# A nanobody interface with a bacterial NifU N-terminal domain protein

## The starting interface

The starting design is a nanobody (VHH) that sits against helices and loops of a bacterial NIF system FeS cluster assembly NifU N-terminal domain-containing protein. All structures and binding effects described here are computed, and none has been measured experimentally.

Target sequence: MKYSDKVMQHFNSPHNCGHLDDYHGIGQIGDPGCGDFVEMTVHISADNQKVEKIRYRIKGCPAAIATTSITSVMAEGLQIEDALKITDQQVVDALDGLPESKIHCSLLAVRALQLAVQDAILKRLFRKAGIVSSDAEFEQLKKDGRLSEYLGLQTGEIGHNCDGSCEVSGTKC

Starting nanobody: QLQLVESGGGLVQAGGSMRLSCAASRNSADLVYGWHRQAPGKQRELVAKIFDTAPMYADSVKGRFTISRDNTKNTVYLQMNSLKVEDTAVYYCAALNTHTNDEYWGQGTQVTVSS

Predicted complex (target, then binder):
Amino acid sequence: MKYSDKVMQHFNSPHNCGHLDDYHGIGQIGDPGCGDFVEMTVHISADNQKVEKIRYRIKGCPAAIATTSITSVMAEGLQIEDALKITDQQVVDALDGLPESKIHCSLLAVRALQLAVQDAILKRLFRKAGIVSSDAEFEQLKKDGRLSEYLGLQTGEIGHNCDGSCEVSGTKC
Amino acid sequence: QLQLVESGGGLVQAGGSMRLSCAASRNSADLVYGWHRQAPGKQRELVAKIFDTAPMYADSVKGRFTISRDNTKNTVYLQMNSLKVEDTAVYYCAALNTHTNDEYWGQGTQVTVSS
């Protein structure tokens, strides 16, 4: 497997590593015990207009780590609608390409971003509408699979699985 | 520690072009450079940013403005074409270190687009 110099730079020194303990929204894809895992936490502005800060934890191959790293840099500071328009192809191009078998890692990163931002906006809406009275109540609805009862949320699974579609090369962040 | 100095602003007619420059006192691969602007009575907004070779633009300037970076000169440029009166603002160069989260700002340069 040959990765570009940019992929290896991001893999060896990922940008925006970490976790926002006071996150406004969280997006999670994969299972930490079962292969690739991406957890992205965000702060969004009070007026729901801008992505203020992104941090992530990741377990995966160099492509997964690099795509998540560059996606976080590209999106941070953008207006939400601009951040949500970031495409997997833009991410691949920013890394000077990916091996064909690893192209899906850019979709994983973009989807984690979308989930995190959508989570922040939805939580604020549910609290404002009185559907929940706390972040803990919102998280319980999410765990119970009941968010779709109120809004058309993304309910599809990302096509990443435990049986070897993306080999784990390390845990970062 | 990092100093940013903008230049190239001034008065220009609508439909015209102008190039802003931002000289950085040092270069670092960890920096995201950006141009922000603040029109009178409005909040500061991001216009364009660049990390390495990956530019991102606000929708309001896409297709008209181009951000670029010359690492040999430690300089970031904003080429502004098809200028509109609505582009009148103070333009600020900024840099963000993505590892330390440090922000650096220039003092700004006025761009005035007259009809």
């Amino acid at each position: 497997m040959k990765y570009s110099d940019k992929v290896m730079q991001h893999f060896n020194s990922p940008h925006n590593c970490g976790h926002l303990d006071d996150y406004h929204g969280i997006g999670q894809i994969g299972d930490p015990g079962c292969g690739d895992f991406v957890e992205m936490t965000v702060h969004i502005s009070a007026d729901n207009q801008k992505v203020e800060k992104i941090r992530y934890r990741i377990k995966g191959c160099p492509a997964a780590i690099a795509t998540t790293s560059i996606t976080s840099v590209m999106a941070e500071g953008l207006q939400i609608e601009d951040a949500l328009k970031i495409t997997d192809q833009q991410v691949v191009d920013a890394l000077d390409g990916l091996p064909e078998s690893k192209i899906h890692c850019s979709l994983l990163a973009v989807r984690a971003l979308q989930l995190a931002v959508q989570d922040a906006i939805l939580k604020r809406l549910f609290r404002k509408a009185g559907i929940v009275s706390s972040d803990a109540e919102f998280e319980q609805l999410k765990k119970d699979g009941r968010l779709s009862e109120y809004l058309g949320l993304q309910t599809g699974e990302i096509g990443h699985n435990c049986d070897g579609s993306c080999e784990v090369s390390g845990t970062k962040c | 520690q990092l100093q940013l100095v903008e230049s190239g602003g001034g008065l220009v007619q609508a439909g015209g072009s102008m190039r802003l420059s931002c000289a950085a006192s040092r270069n670092s691969a960890d920096l995201v450079y950006g141009w922000h602007r603040q029109a009178p009575g409005k909040q500061r907004e991001l216009v364009a940013k660049i990390f390495d070779t990956a530019p991102m633009y606000a929708d309001s300037v896409k297709g008209r403005f181009t951000i670029s970076r010359d690492n040999t000169k430690n300089t970031v440029y904003l080429q502004m074409n098809s200028l509109k009166v609505e582009d009148t603002a103070v333009y600020y160069c900024a840099a963000l270190n993505t590892h330390t989260n440090d922000e650096y700002w220039g003092q700004g340069t006025q761009v005035t687009v007259s009809s």

Numbering runs sequentially along each chain and follows no antibody scheme. In the binder's CDR2, Lys49, Phe51 and Met56 cover a largely hydrophobic target surface that includes Ile70, Val73, Met74, Leu78 and Ile86, while Asp52 forms a salt bridge with target Lys6. In CDR3, Thr98 and His99 converge on target His15. From the framework, Leu46 rests against target Leu78, and Asp59 pairs with target Lys85 while lying near the like charge of target Asp82.

Each variant is made from, and compared with, the best design so far, called the template. Substitutions always refer to the binder.

## Polar contacts of CDR2 and CDR3

The substitution p.Thr53Glu replaces a CDR2 threonine that hydrogen-bonds to target Lys6. The variant ranks worse than the template, and its position on the target is uncertain. Although glutamate could in principle pair with lysine, binder Asp52 already does so, and a second, longer acid may be poorly accommodated beside it.

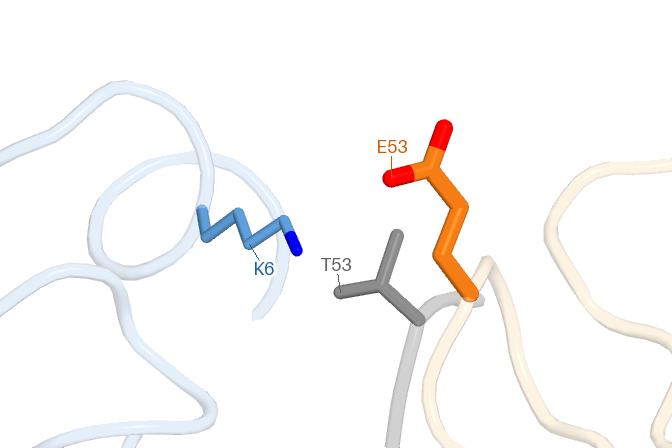
The substitution p.Thr53Glu is shown beside target Lys6, with the old side chain in gray, the new one in orange and target residues in blue, as in all close-ups. Only one of the repeated predictions is pictured each time, with dashes for its possible hydrogen bonds; the text goes by what most predictions agree on, which may be fewer bonds.

In p.Leu96Val/p.Thr98Asn, two CDR3 residues change: Leu96, which grazes target Glu76, and Thr98, which hydrogen-bonds to target His15 and lies against both it and Val73. The pair is predicted to bind worse. No reliable binding geometry emerges, and the loss cannot be assigned to either substitution alone.

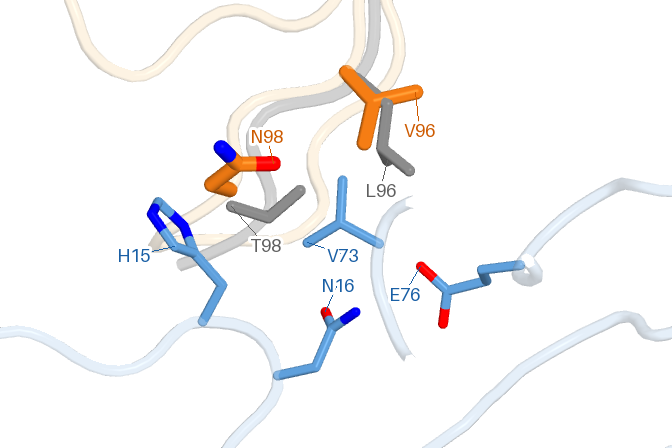
The variant p.Leu96Val/p.Thr98Asn is laid onto the template's pose, with target His15, Asn16, Val73 and Glu76.

Binder His99 packs against target His15 and shares a hydrogen bond with it, and p.His99Trp enlarges its ring. This is expected to reduce affinity. The complex is too uncertain to show new contacts, but an indole may be too bulky to keep the histidine's bonding geometry.

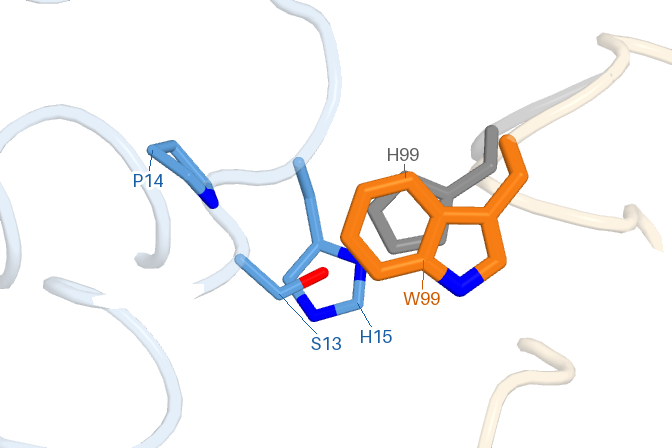
Superimposed on the template's pose, p.His99Trp appears beside target Ser13, Pro14 and His15.

At the same position, p.His99Ser exchanges the ring that meets target His15 for a small hydroxyl side chain. It too ranks worse, without a dependable placement. Since both a larger and a smaller residue fall short, the site probably favors histidine's combination of a compact ring and polar nitrogens.

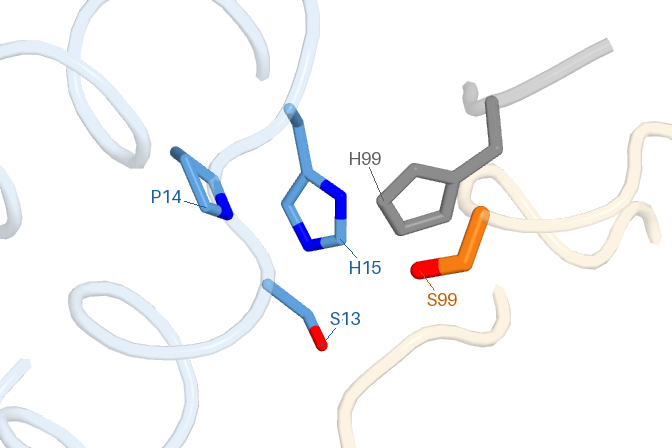
A close-up shows p.His99Ser with target Ser13, Pro14 and His15.

Binder Lys49 donates hydrogen bonds to the backbone of target Val73, Met74 and Glu76, and lies along Met74 and Leu78. Its replacement by a neutral amide, p.Lys49Gln, is predicted to bind worse. The variant has no well-defined binding mode. Backbone carbonyls at the end of a helix suit a positive ammonium group, which the shorter, uncharged glutamine probably cannot imitate. The starting design remains the template.

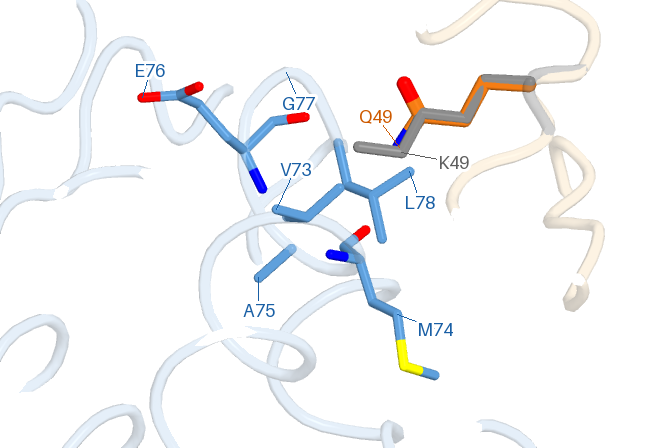
The variant p.Lys49Gln is overlaid on the template's pose, next to target residues Val73 to Leu78.

## The hydrophobic surface and its margins

The variant p.Ala54Val/p.Asn101Asp alters two marginal contacts: CDR2 Ala54 only brushes target Ala94, and CDR3 Asn101 scarcely reaches target Arg55. It ranks better and becomes the template. Val54 now packs against target Met74 and Ala94, while Asp101 forms a salt bridge with Arg55, on a target strand. Both added nonpolar contact and charge pairing are plausible benefits, but their contributions cannot be separated.

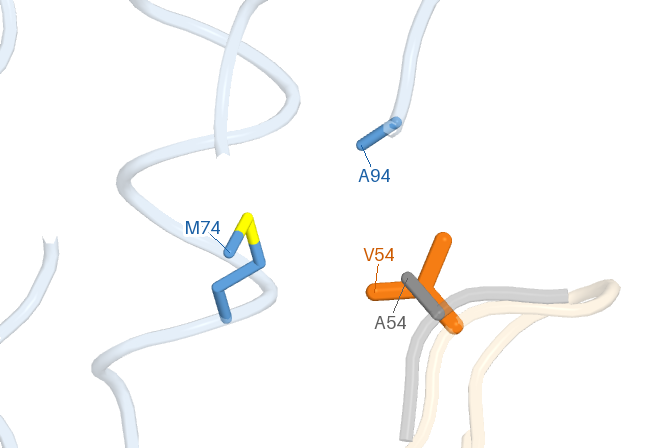
The substitution p.Ala54Val is drawn with target Met74 and Ala94.

In p.Asp30Thr/p.Met56Thr, threonine replaces both CDR1 Asp30, at the fringe of target His15, and CDR2 Met56, which spans target Met74, Leu78 and Ile86. A large reduction in affinity is expected. The nanobody cannot be placed reliably. Threonine may be too short and polar for the surface that methionine covers, although the change at position 30 could also contribute.

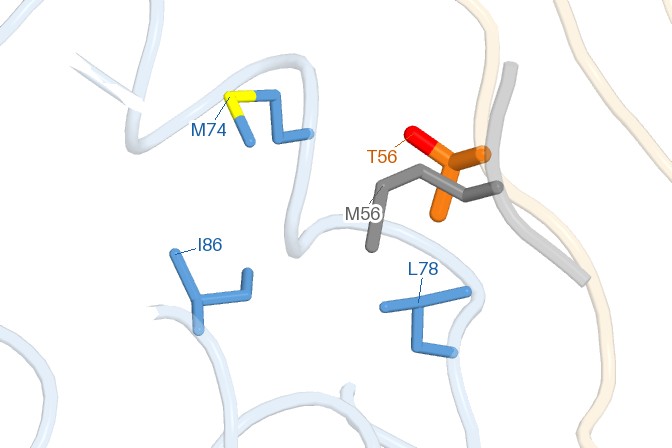
Target Met74, Leu78 and Ile86 are shown around the site of p.Met56Thr.

With p.Lys49Tyr, an aromatic ring takes the place of the lysine that bonds to the backbone of target Val73, Met74 and Glu76. The variant ranks far worse, and its orientation is unresolved. A single hydroxyl on a rigid ring is unlikely to serve three carbonyls, and tyrosine, like glutamine, lacks the positive charge.

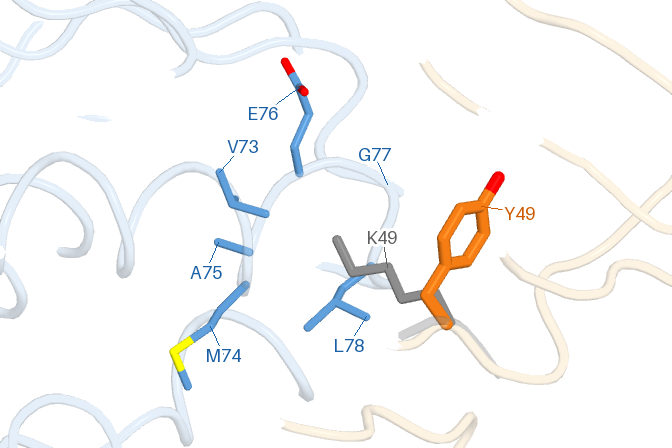
Laid onto the template's pose, p.Lys49Tyr is shown with target residues Val73 to Leu78.

## CDR1 and the nonpolar residues of CDR2

The substitution p.Tyr33Val shrinks a CDR1 residue that has no persistent contact with the target. The variant is predicted to bind far better and is adopted as the template. Val33 makes no lasting contact either. Elsewhere, binder His99 gains a hydrogen bond to the backbone of target Ser13, and binder Lys49 loses its packing against target Leu78. These small shifts do not readily explain so large a gain, though removing the ring may let the binding loops settle differently.

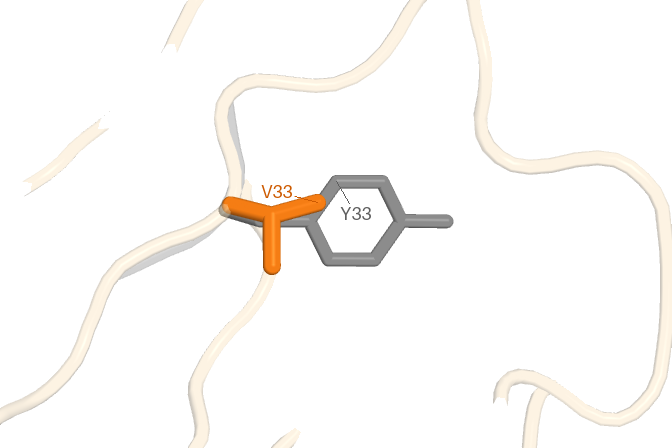
The substitution p.Tyr33Val is shown with no target residue close enough to be drawn.

Binder Phe51 lies against target His15, Ile70 and Val73, and p.Phe51Met makes it flexible while keeping it hydrophobic. This ranks far worse, with no trustworthy model of the complex. Hydrophobicity alone therefore seems insufficient, and a broad, rigid ring may be needed to bridge the target's loop and helix.

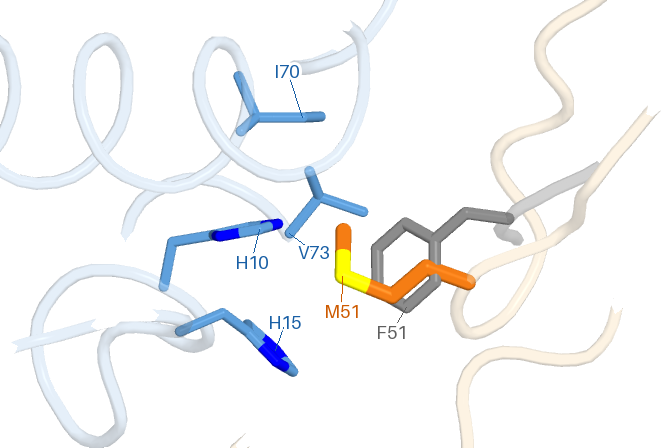
A close-up shows p.Phe51Met with target His10, His15, Ile70 and Val73.

The variant p.Met56Arg puts a long, charged side chain where methionine touches target Met74, Leu78 and Ile86. It is expected to reduce affinity sharply. Its contacts cannot be established, but burying a guanidinium group among three nonpolar residues is likely to be costly.

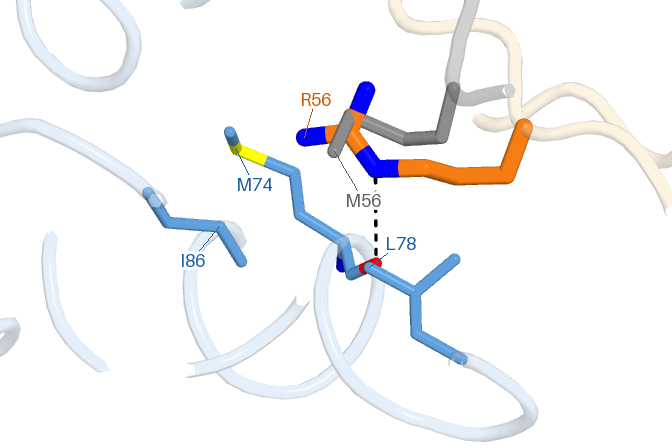
The substitution p.Met56Arg appears beside target Met74, Leu78 and Ile86.

## CDR3 and the loop around target His15

In the template, binder Thr98 hydrogen-bonds to target His15 and packs against His15 and Asn16, while binder His99 bonds to target Ser13 and rests on His15. The double substitution p.Thr98Gln/p.His99Asn turns both into amides, and is predicted to bind far worse. Gln98 touches target Asn16 and makes a backbone hydrogen bond with target Arg55, Asn99 bonds to the backbone of Asn16, and binder Asp101 gains a salt bridge with target Lys53. Neither new residue engages His15 or Ser13, and the new contacts apparently fail to compensate.

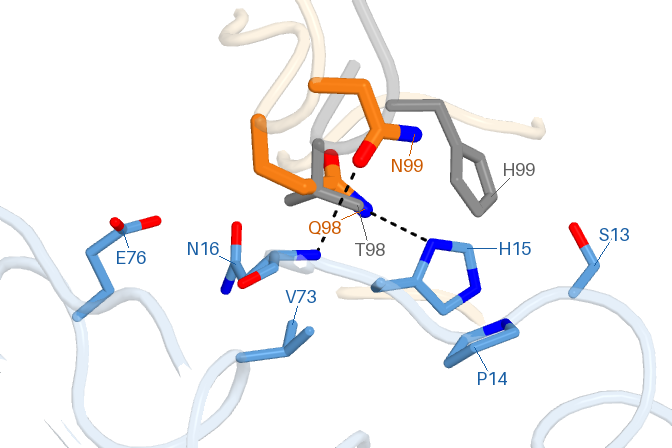
The pair p.Thr98Gln/p.His99Asn is drawn with target Ser13 to Asn16, Val73 and Glu76.

Binder Leu96 makes only glancing contact with target Glu76, and p.Leu96Arg gives this position more reach and a positive charge. The substitution is expected to enhance affinity and is carried forward. Arg96 forms a salt bridge with Glu76 and a hydrogen bond with target Asn16. These polar partners probably suit arginine well enough to outweigh the nearby like charge of target Arg55.

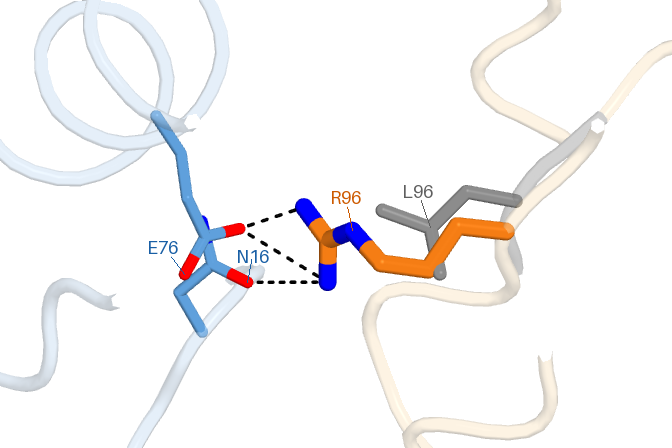
Target Asn16 and Glu76 are shown at the site of p.Leu96Arg.

## CDR2 around target Met74

The substitution p.Val54Met lengthens the side chain that sits against target Met74 and Ala94. It ranks worse than the template. Met54 keeps both contacts and also reaches target Ile70, so the contacts alone do not explain the result. Ordering a flexible chain may cost more than the extra packing returns.

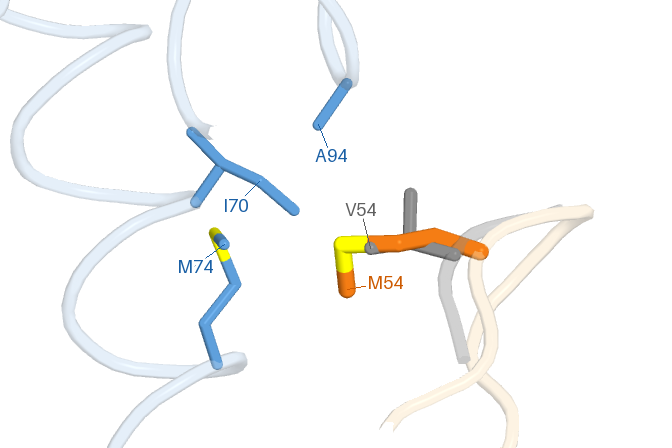
A close-up shows p.Val54Met with target Ile70, Met74 and Ala94.

An aromatic residue replaces the same valine beside target Met74 and Ala94 in p.Val54Phe. This variant is predicted to bind far worse. Phe54 retains those neighbors and adds target Gln90. Together with the methionine result, this suggests limited room, in which a large side chain may disturb the fit of the surrounding loop.

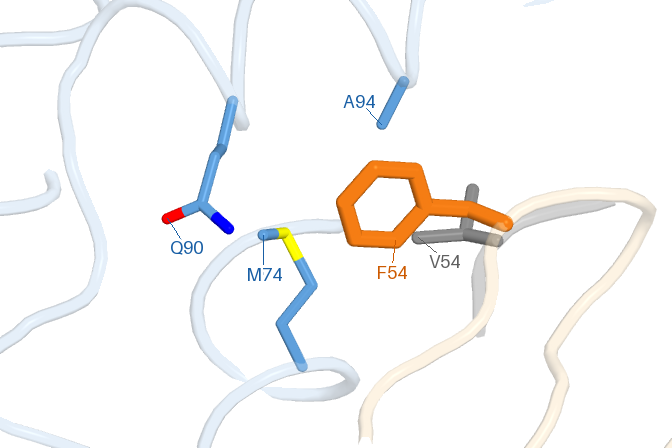
The substitution p.Val54Phe is drawn with target Met74, Gln90 and Ala94.

In p.Met56Ile, a branched hydrophobic residue replaces the methionine that contacts target Met74, Leu78 and Ile86. Reduced affinity is expected, and the template is retained. Ile56 still meets Met74 and Leu78 but no longer reaches Ile86, and binder Val54 loses its contact with Met74. The position appears to need length as well as nonpolar character.

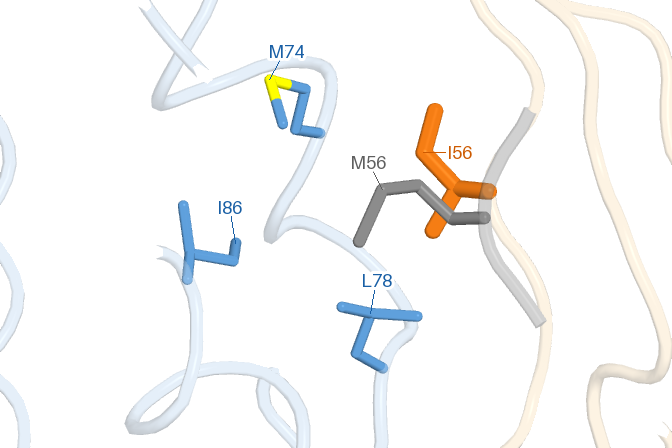
The site of p.Met56Ile is shown with target Met74, Leu78 and Ile86.

## The interface as a whole

The best design carries p.Tyr33Val/p.Ala54Val/p.Leu96Arg/p.Asn101Asp. It ranks far better than the starting nanobody, and its interface is predicted with confidence.

Its sequence is: QLQLVESGGGLVQAGGSMRLSCAASRNSADLVVGWHRQAPGKQRELVAKIFDTVPMYADSVKGRFTISRDNTKNTVYLQMNSLKVEDTAVYYCAARNTHTDDEYWGQGTQVTVSS

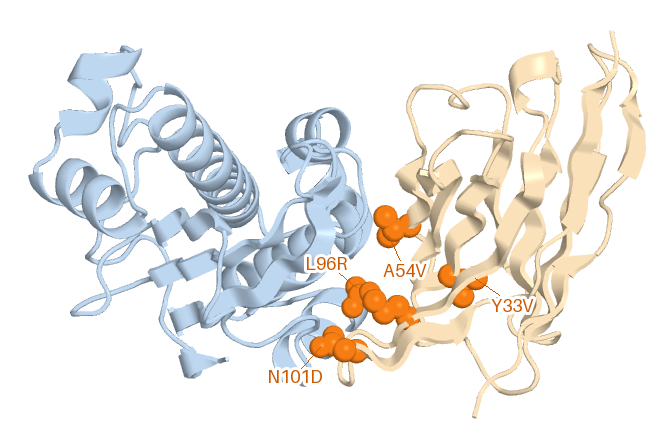
The whole final complex is shown with the target in pale blue, the binder in pale orange and the side chains that differ from the start as orange spheres.

The predictions favor a binder that holds two adjoining regions of this target. On the surface around target Met74, they favor a CDR2 with lysine at 49 for the backbone carbonyls, an aromatic ring at 51, a compact hydrophobic residue at 54 and a long, uncharged methionine at 56. Binder Asp52 and Thr53 supply polar partners for target Lys6.

Along the target loop from Ser13 to Asn16, the predictions favor Thr98 and His99 in CDR3, flanked by complementary charges: Arg96 for target Glu76 and, with less direct support, Asp101 for target Arg55. Valine is preferred to tyrosine at binder position 33, despite making no persistent contact.

The predictions disfavor neutral replacements for binder Lys49, a flexible chain at 51, a second acid at 53, bulk at 54, short or charged residues at 56, and CDR3 substitutions that give up target His15, even when they add contacts elsewhere.